The target was a bacterial protein of the GIY-YIG nuclease family. Its binding site was made up of two helical stretches, a short piece of strand and the loop near the C-terminus, a surface where hydrophobic side chains mixed with charged ones and with exposed backbone.

The target's sequence was: MSGERTRGVYVLWLEVSGEVRIGRLGRWRLDGGYAYVGSARGPGGFRRLQRHREVAEGRNPTRRWHIDFLLAVGAWRGAFILETDDPRMECRLARALAERLPPAIPRFGSSDCRCPTHLFAVPDVARFHRLIVELGLRPF

The starting design, an 86-residue minibinder, was: MTFKEWYEKNKDNLKKLAEILGEIMKKILKSEDFKLKQYYLENIDIAQIQLFFKKNGKVVKRATLVAYMEDGKVIIKFNPGAEIEQ

Predicted complex (target, then binder):
């Protein structure tokens, strides 16, 4: 019970290949691994990650957020969390990833942040894992 | 030697390093205490020690010490993190 209401920020790691329609962002061709930065600040906390997994596994047809469109066609590789009450941590995490990872799709998932995007390419898995762990995240 | 074998031999040394860094940072931050949480992240073969510095019952700073193997060499990195404003 307490773990389901823990709040913080997360990174989703997906493998996506092919052309994907991302709501109003249009159609994009993706090929490889991608990291998405999000927050779980709502009442359910990290239960949002379970919802994301349900979309990825085909058990939830809802398409509310940009990430839902990638989850629907991609392969779930994992999720990493950082427990925090700091409301600025999502933007800080996105900026930290932007320093070391290529941006993937402009304005993806970044409506509440001045960051250009919250979606990044992951060309090197080992380097990605090191970066995520260095930033204080752990596998969910 | 694998990283896991290195970690098993050196996990106490890594903890000692984190304790030294924690004591230094505690003085710099004028925090009351800090806690360590040590993990071996087996699926990705990385060791992580999280440091949480406390003042007035609240965590005011996080830092992370990590270790992993790259090209047969053990790499140890310390990320002092961003300040948490009160």
């Amino acid at each position: 019970m307490s773990g389901e209401r823990t709040r913080g920020v997360y990174v989703l790691w997906l493998e996506v290949s092919g052309e994907v329609r991302i709501g109003r962002l249009g159609r994009w061709r993706l090929d490889g691994g991608y990291a998405y930065v999000g927050s779980a600040r709502g009442p359910g906390g990290f239960r949002r990650l379970q919802r994301h997994r349900e979309v990825a596994e085909g058990r939830n047809p809802t398409r509310r957020w940009h990430i839902d469109f990638l989850l629907a066609v991609g392969a779930w590789r994992g999720a990493f969390i950082l427990e925090t009450d700091d409301p600025r941590m999502e933007c800080r995490l996105a900026r930290a990833l932007a320093e070391r990872l290529p941006p993937a799709i402009p304005r993806f998932g970044s409506s509440d942040c001045r960051c250009p995007t919250h979606l990044f390419a992951v060309p090197d898995v080992a380097r990605f894992h090191r970066l995520i762990v260095e930033l204080g995240l752990r596998p969910f | 030697m694998t990283f896991k074998e290195w970690y098993e031999k050196n996990k106490d040394n890594l903890k000692k390093l984190a304790e030294i860094l924690g004591e230094i940072m505690k003085k710099i931050l004028k925090s009351e205490d800090f806690k360590l949480k040590q993990y071996y992240l087996e699926n990705i073969d990385i060791a992580q020690i999280q440091l949480f510095f406390k003042k007035n019952g609240k965590v005011v700073k996080r830092a992370t010490l990590v270790a992993y193997m790259e090209d047969g060499k053990v790499i140890i990195k310390f990320n002092p993190g961003a300040e948490i404003e009160q």

Every structure and every effect on binding described here was computed rather than measured.

The binder met the target mainly through four strands. Its L41, I46, Q48 and V66 gathered around target V133, while its Y68 and E70 faced target R130. Each design was made from the best one so far, the parent, and compared with it. Mutations always refer to the binder.

The first design carried E83->G, and the modelled interaction got stronger. In this binder loop, the glutamate had hydrogen-bonded to target R92 through its backbone. Glycine only grazed target R92 and A96, but neighbouring binder I84 settled against target L135, while binder E70 lost its packing on target R130. Removing a charged side chain may have let the loop sit more comfortably beside a partly hydrophobic surface. This design became the parent.

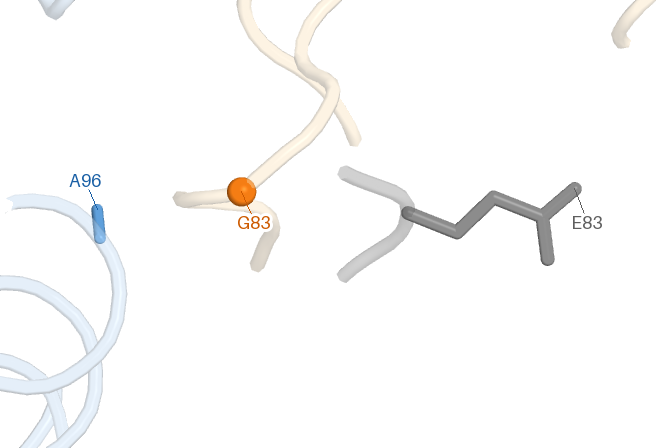
E83->G near target A96, with the old binder laid onto the new pose, the old side chain in gray, the new one in orange and target residues in blue. Each close-up shows one of several predicted models, with close polar atoms joined by dashes; the text counts only contacts that most of the models share.

Next came L41->Y with G81->T, a pair predicted to strengthen binding. On the first strand, tyrosine kept the leucine's contacts with target V133 and P139 and also reached R138, packing against it and forming a hydrogen bond. Binder Q50 joined it against that arginine, although binder I84 left target L135. Position 81 had no consistent contact before or after. The larger ring was the likelier contributor, but the mutations were not separated, and both were carried forward.

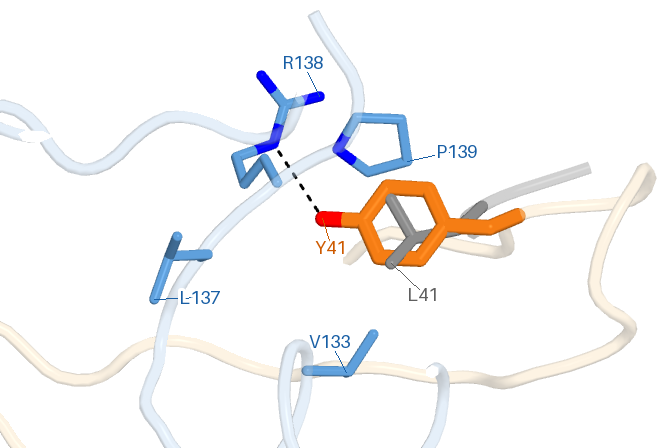
L41->Y among target V133, L137, R138 and P139.

Combining I46->N with Y68->D was predicted to be severely damaging. Binder I46 had rested on target H129, R130 and V133, and binder Y68 on R130. With small polar residues in their places, no reliable complex emerged. Aspartate might have seemed a natural partner for an arginine, but any attraction apparently failed to make up for the lost packing.

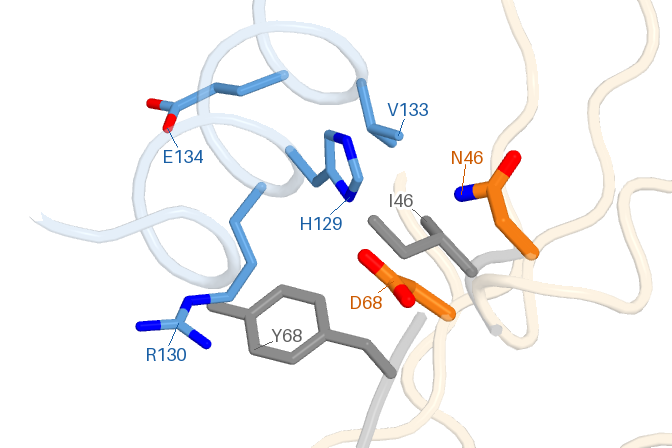
I46->N and Y68->D beside target H129, R130, V133 and E134.

With Y41->M, T64->P and N79->T, the modelled interaction got far weaker. The binder could no longer be placed with confidence. It had given up the ring against target R138 and the asparagine that bonded to the backbone of target E134. T64 had made little contact, but proline lacks a backbone NH and could have disrupted the third strand. Any of these might have been responsible.

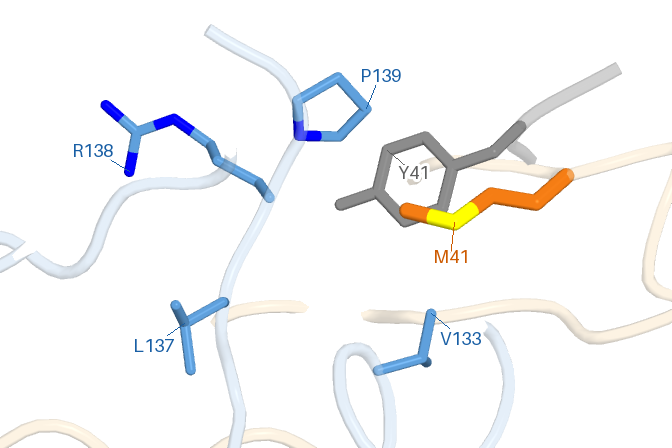
Y41->M next to target V133, L137, R138 and P139.

A design with Y39->H, Y41->L and G83->I was predicted to weaken binding. Histidine scarcely reached target R138, on which the tyrosine had packed, and leucine retained only target V133 and P139. Binder Q50 also came off the arginine. Isoleucine traded a backbone hydrogen bond to target R92 for packing on M89 and L135, which seemingly did not compensate for uncovering R138.

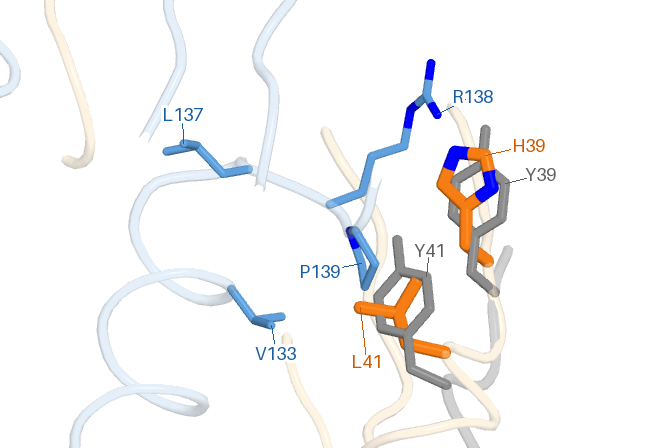
Y41->L and Y39->H near target V133, R138 and P139.

On its own, A82->F was predicted to be tolerated, with no clear change. At the end of the fourth strand, alanine had brushed target L135, whereas phenylalanine lay against G136. Binder I84 gained packing on target R92 and L93, but binder Y41 and Q48 lost hydrogen bonds to target R138 and L137. Gains and losses appeared to cancel, and the mutation was not kept.

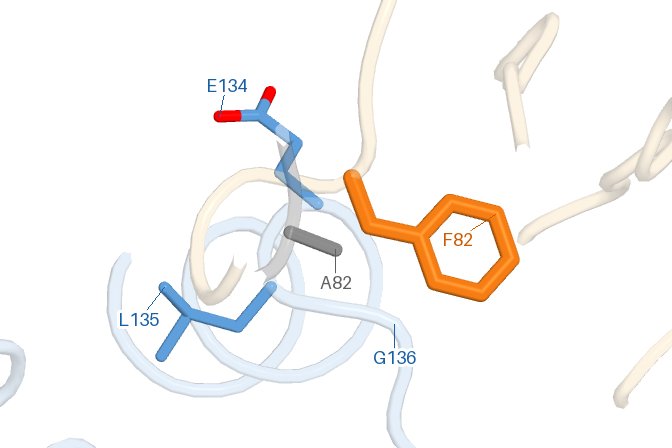
A82->F alongside target E134, L135 and G136.

When Y39->F was paired with Y68->F, the modelled interaction got weaker. Each mutation removed only a hydroxyl, and the rings still packed on target R138 and R130, respectively. Binder K77 even gained packing on target E134. The contacts did not explain this result.

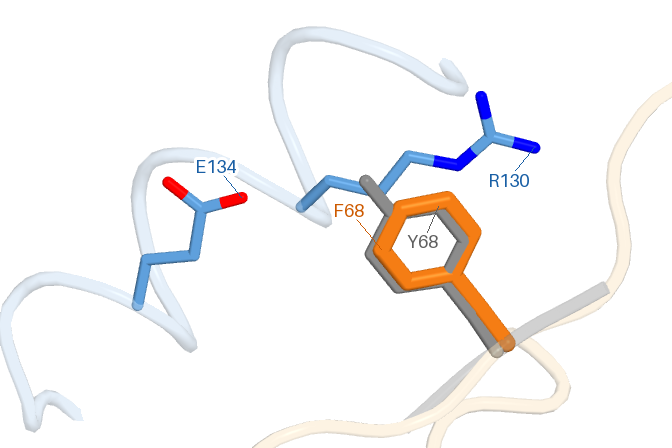
Y68->F facing target R130 and E134.

Y41->I together with N79->Q was predicted to weaken binding greatly. Isoleucine held on to target V133 and P139 but did not reach R138. The longer glutamine lost the asparagine's hydrogen bond to the backbone of target E134 and hardly met that residue. Backbone hydrogen bonds demand precise geometry, so an extra methylene may have mattered, as may the missing ring.

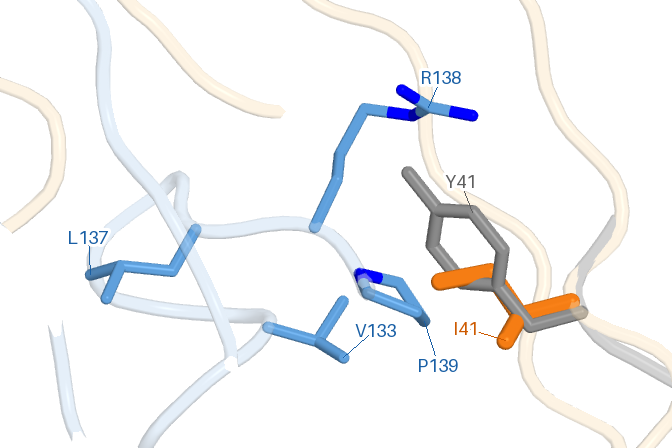
Y41->I with target V133, L137, R138 and P139.

The pair Y41->Q and Y68->W was predicted to be highly damaging. No dependable binding arrangement remained. Glutamine removed the aromatic surface over target V133, R138 and P139, while tryptophan put a bulkier ring where tyrosine had lain on target R130. Lost packing at one end and crowding at the other were both plausible.

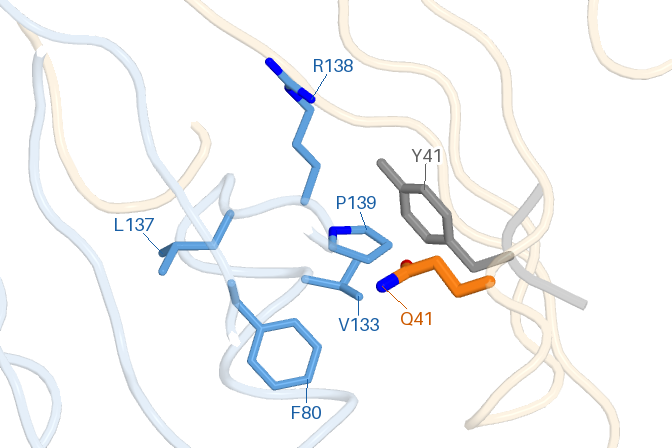
Y41->Q near target F80, V133, R138 and P139.

With Y68->I alone, the modelled interaction got much weaker. The complex became too uncertain to show new contacts, and here a single mutation was responsible. A flat tyrosine ring can lie along an arginine such as target R130, which a shorter, branched isoleucine does poorly. Hydrophobicity alone was evidently not enough at this position on the third strand.

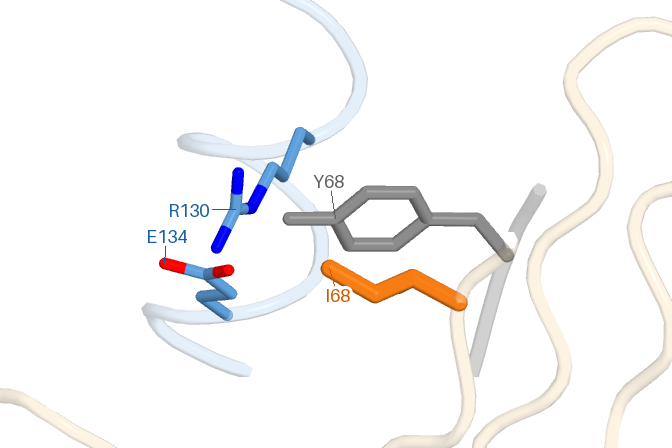
Y68->I beside target R130 and E134.

Another design combined I44->R, I46->T and R62->Y, and was predicted to weaken binding drastically. Both isoleucines had packed on target H129, with I46 also covering R130 and V133, and binder R62 had bonded to the backbone of target E83. No credible complex was found. The set probably removed hydrophobic packing and a polar anchor at once.

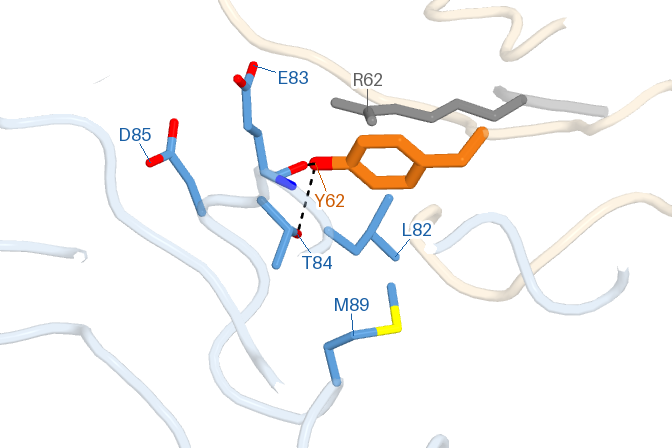
R62->Y near target L82, E83, T84, D85 and M89.

G83->V left the modelled interaction essentially unchanged. The parent's glycine made a backbone hydrogen bond to target R92, whereas valine packed on R92 and A96. This loop position thus had room for a small hydrophobic side chain, suggesting that the earlier gain owed more to removing glutamate than to introducing glycine. Glycine stayed in the parent.

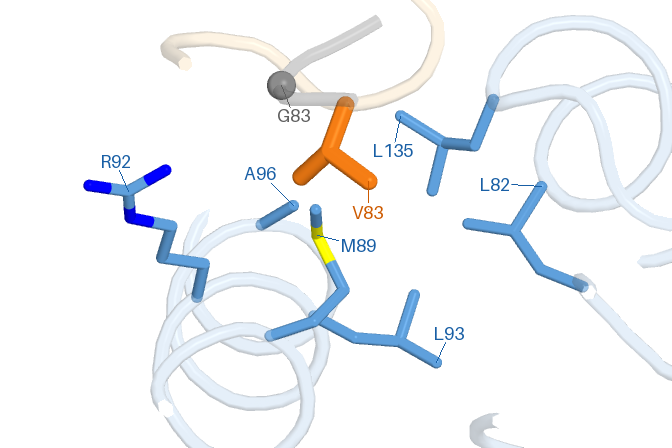
G83->V among target M89, R92, L93, A96 and L135.

I44->V with R62->S was predicted to be very damaging. The binder's position on the target became uncertain. Valine shortened the loop side chain that touched target H129, and serine was probably too short to reach the backbone of target E83 as arginine had. Serine was the more drastic substitution, but the two were not tested apart.

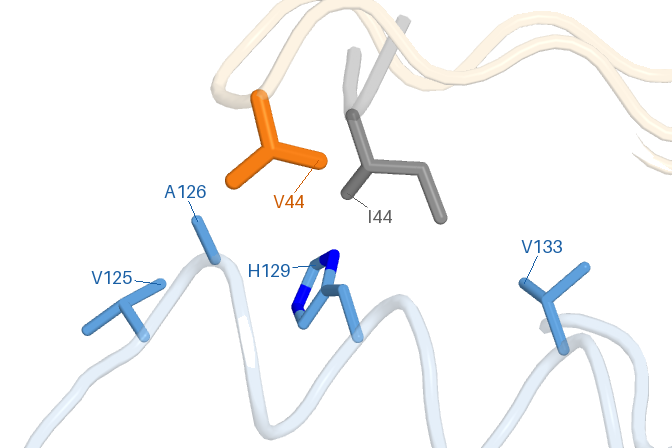
I44->V near target V125, A126, H129 and V133.

For Y39->Q, I44->S and Q86->S, the modelled interaction got far weaker. Again there was no trustworthy complex to inspect. Binder Q86 had made no lasting contact, so suspicion fell on the lost packing of binder Y39 on target R138 and, particularly, of binder I44 on target H129, where serine offered little nonpolar surface.

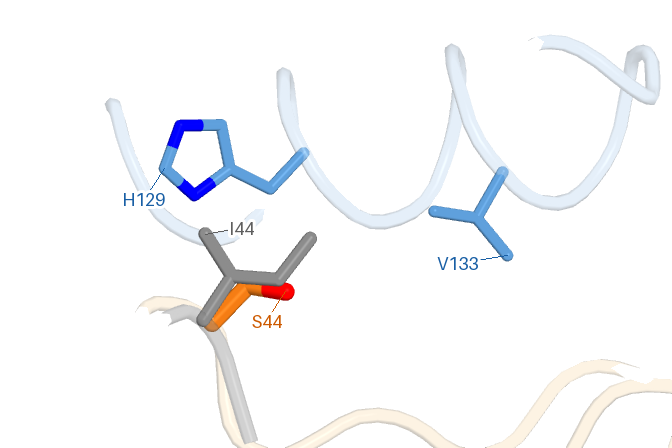
I44->S facing target H129 and V133.

The combination of Y39->F, Q48->L and E85->R was predicted to weaken binding sharply. Phenylalanine stayed on target R138, and arginine formed a salt bridge with target E99 where glutamate had made only glancing contacts. On the second strand, leucine still packed on target V133 but could not reproduce the glutamine's hydrogen bonds to the backbone of V133 and L137. Binder Y41 and N79 also lost hydrogen bonds. Leaving the target's backbone without its polar partner probably outweighed the new salt bridge.

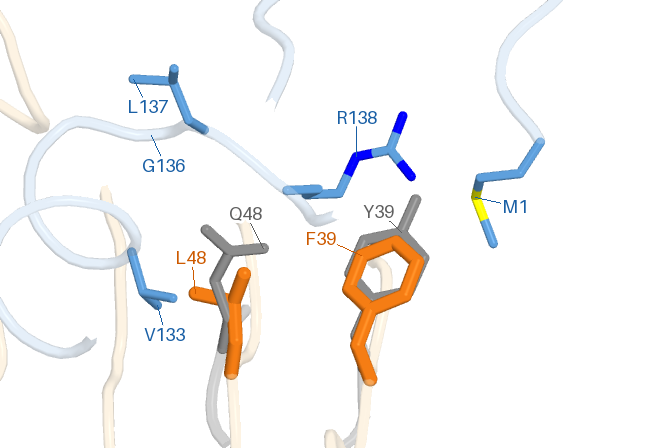
Q48->L and Y39->F near target V133, G136, L137 and R138.

With V66->Y, the modelled interaction got weaker. Tyrosine kept the valine's packing on target V133 and E134 and added a hydrogen bond to E134. However, the salt bridge from binder K77 to that same glutamate disappeared. The larger side chain seemed to have displaced a more valuable partner.

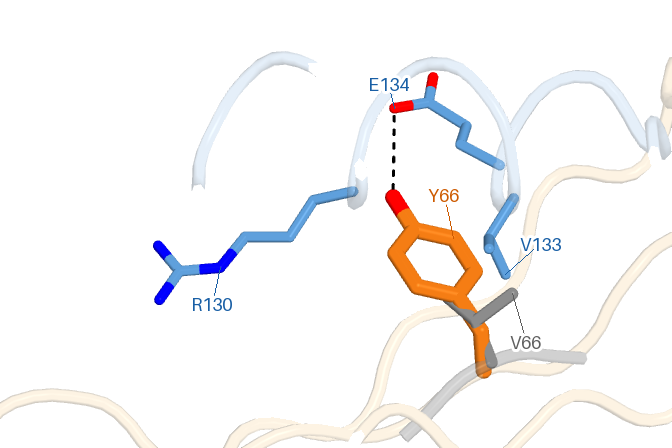
V66->Y against target R130, V133 and E134.

T64->R and E70->Q together were predicted to be strongly damaging. The model offered no convincing complex. Threonine had sat in light contact with target V133, E134 and G136, where a long arginine may not have fitted. Neutral glutamine, meanwhile, could not preserve the salt bridge from binder E70 to target R130.

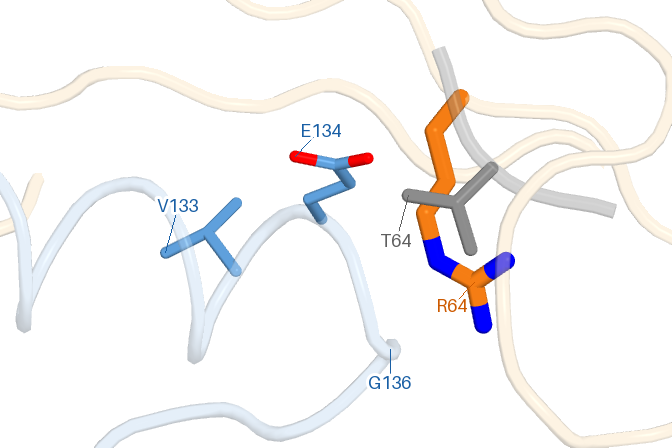
T64->R near target V133, E134 and G136.

A design carrying Y39->A, Q50->R and A82->F was predicted to be advantageous. Alanine gave up the tyrosine's packing on target R138. Arginine replaced a hydrogen bond to the backbone of target G136 with a positive charge close to R138, which would normally be unfavorable, and binder Y41 and N79 lost their hydrogen bonds.

Where alanine had only skimmed target L135, however, F82 now nestled among target L82, M89, R92, L93 and L135. Binder T81 also packed on L135, and binder T64 bonded to the backbone of target E134. Filling this largely hydrophobic patch was the likeliest source of the gain. Yet A82->F alone had been neutral, with the ring elsewhere, so the benefit belonged to the combination. All three mutations passed into the new parent.

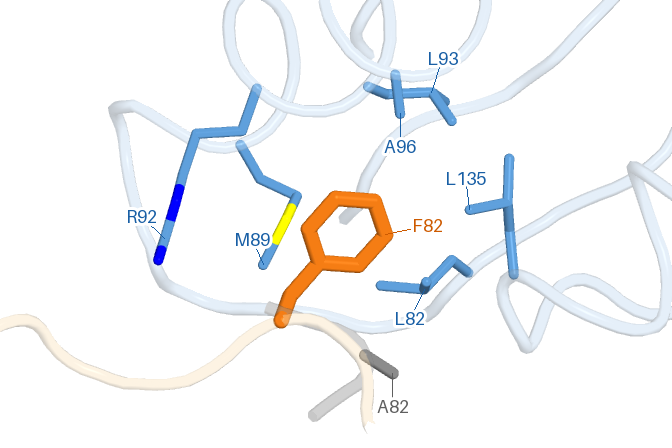
A82->F surrounded by target L82, M89, R92, L93, A96 and L135.

On that background, I84->N was predicted to be tolerated, with no real gain or loss. The loop isoleucine had no stable contact in this parent, and asparagine only brushed target R92, while binder T81 slipped off target L135. The position appeared peripheral, and the parent was retained.

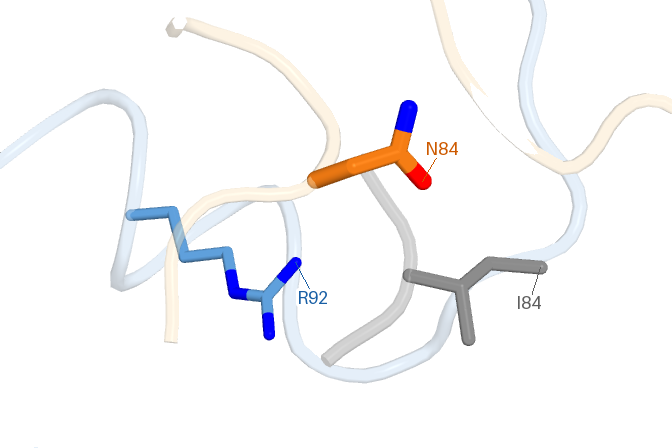
I84->N close to target R92.

The best design overall therefore carried Y39->A, L41->Y, Q50->R, G81->T, A82->F and E83->G. It was predicted to bind far more strongly than the starting design, with a confidently modelled interface.

Its sequence was: MTFKEWYEKNKDNLKKLAEILGEIMKKILKSEDFKLKQAYYENIDIAQIRLFFKKNGKVVKRATLVAYMEDGKVIIKFNPTFGIEQ

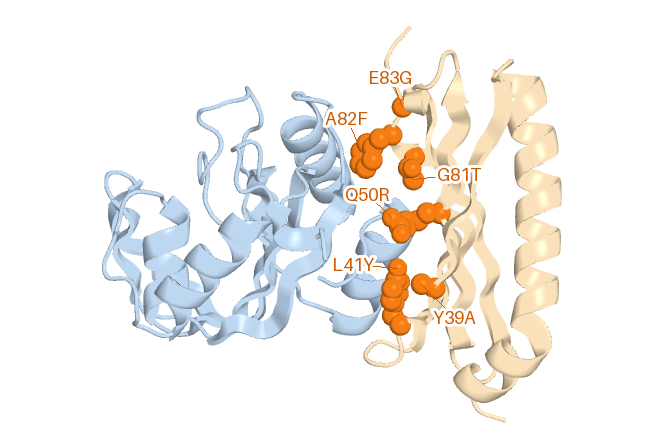
The whole final complex, with the target in pale blue, the binder in pale orange and side chains that differ from the start as orange spheres.

Taken together, the predictions favored hydrophobic packing around target H129 and V133, supplied by isoleucines at binder positions 44 and 46 and a compact valine at 66. They favored tyrosine at 41, across target V133, R138 and P139, and at 68, against target R130. Phenylalanine at 82 suited the patch around target M89, L93 and L135 when accompanied by A39 and R50, and position 83 did best with glycine or valine.

Around that core, the favored designs kept binder Q48, R62 and T64 bonded to the target's backbone, and binder E70 and K77 paired with target R130 and E134. Much of this evidence came from combined mutations, with the clearest single-position lessons at 66, 68 and 83. The predictions argued against making the core isoleucines small or polar, replacing the tyrosines at 41 and 68, returning glutamate to 83, and adding bulk or hydrophobicity at the expense of a well-placed polar partner.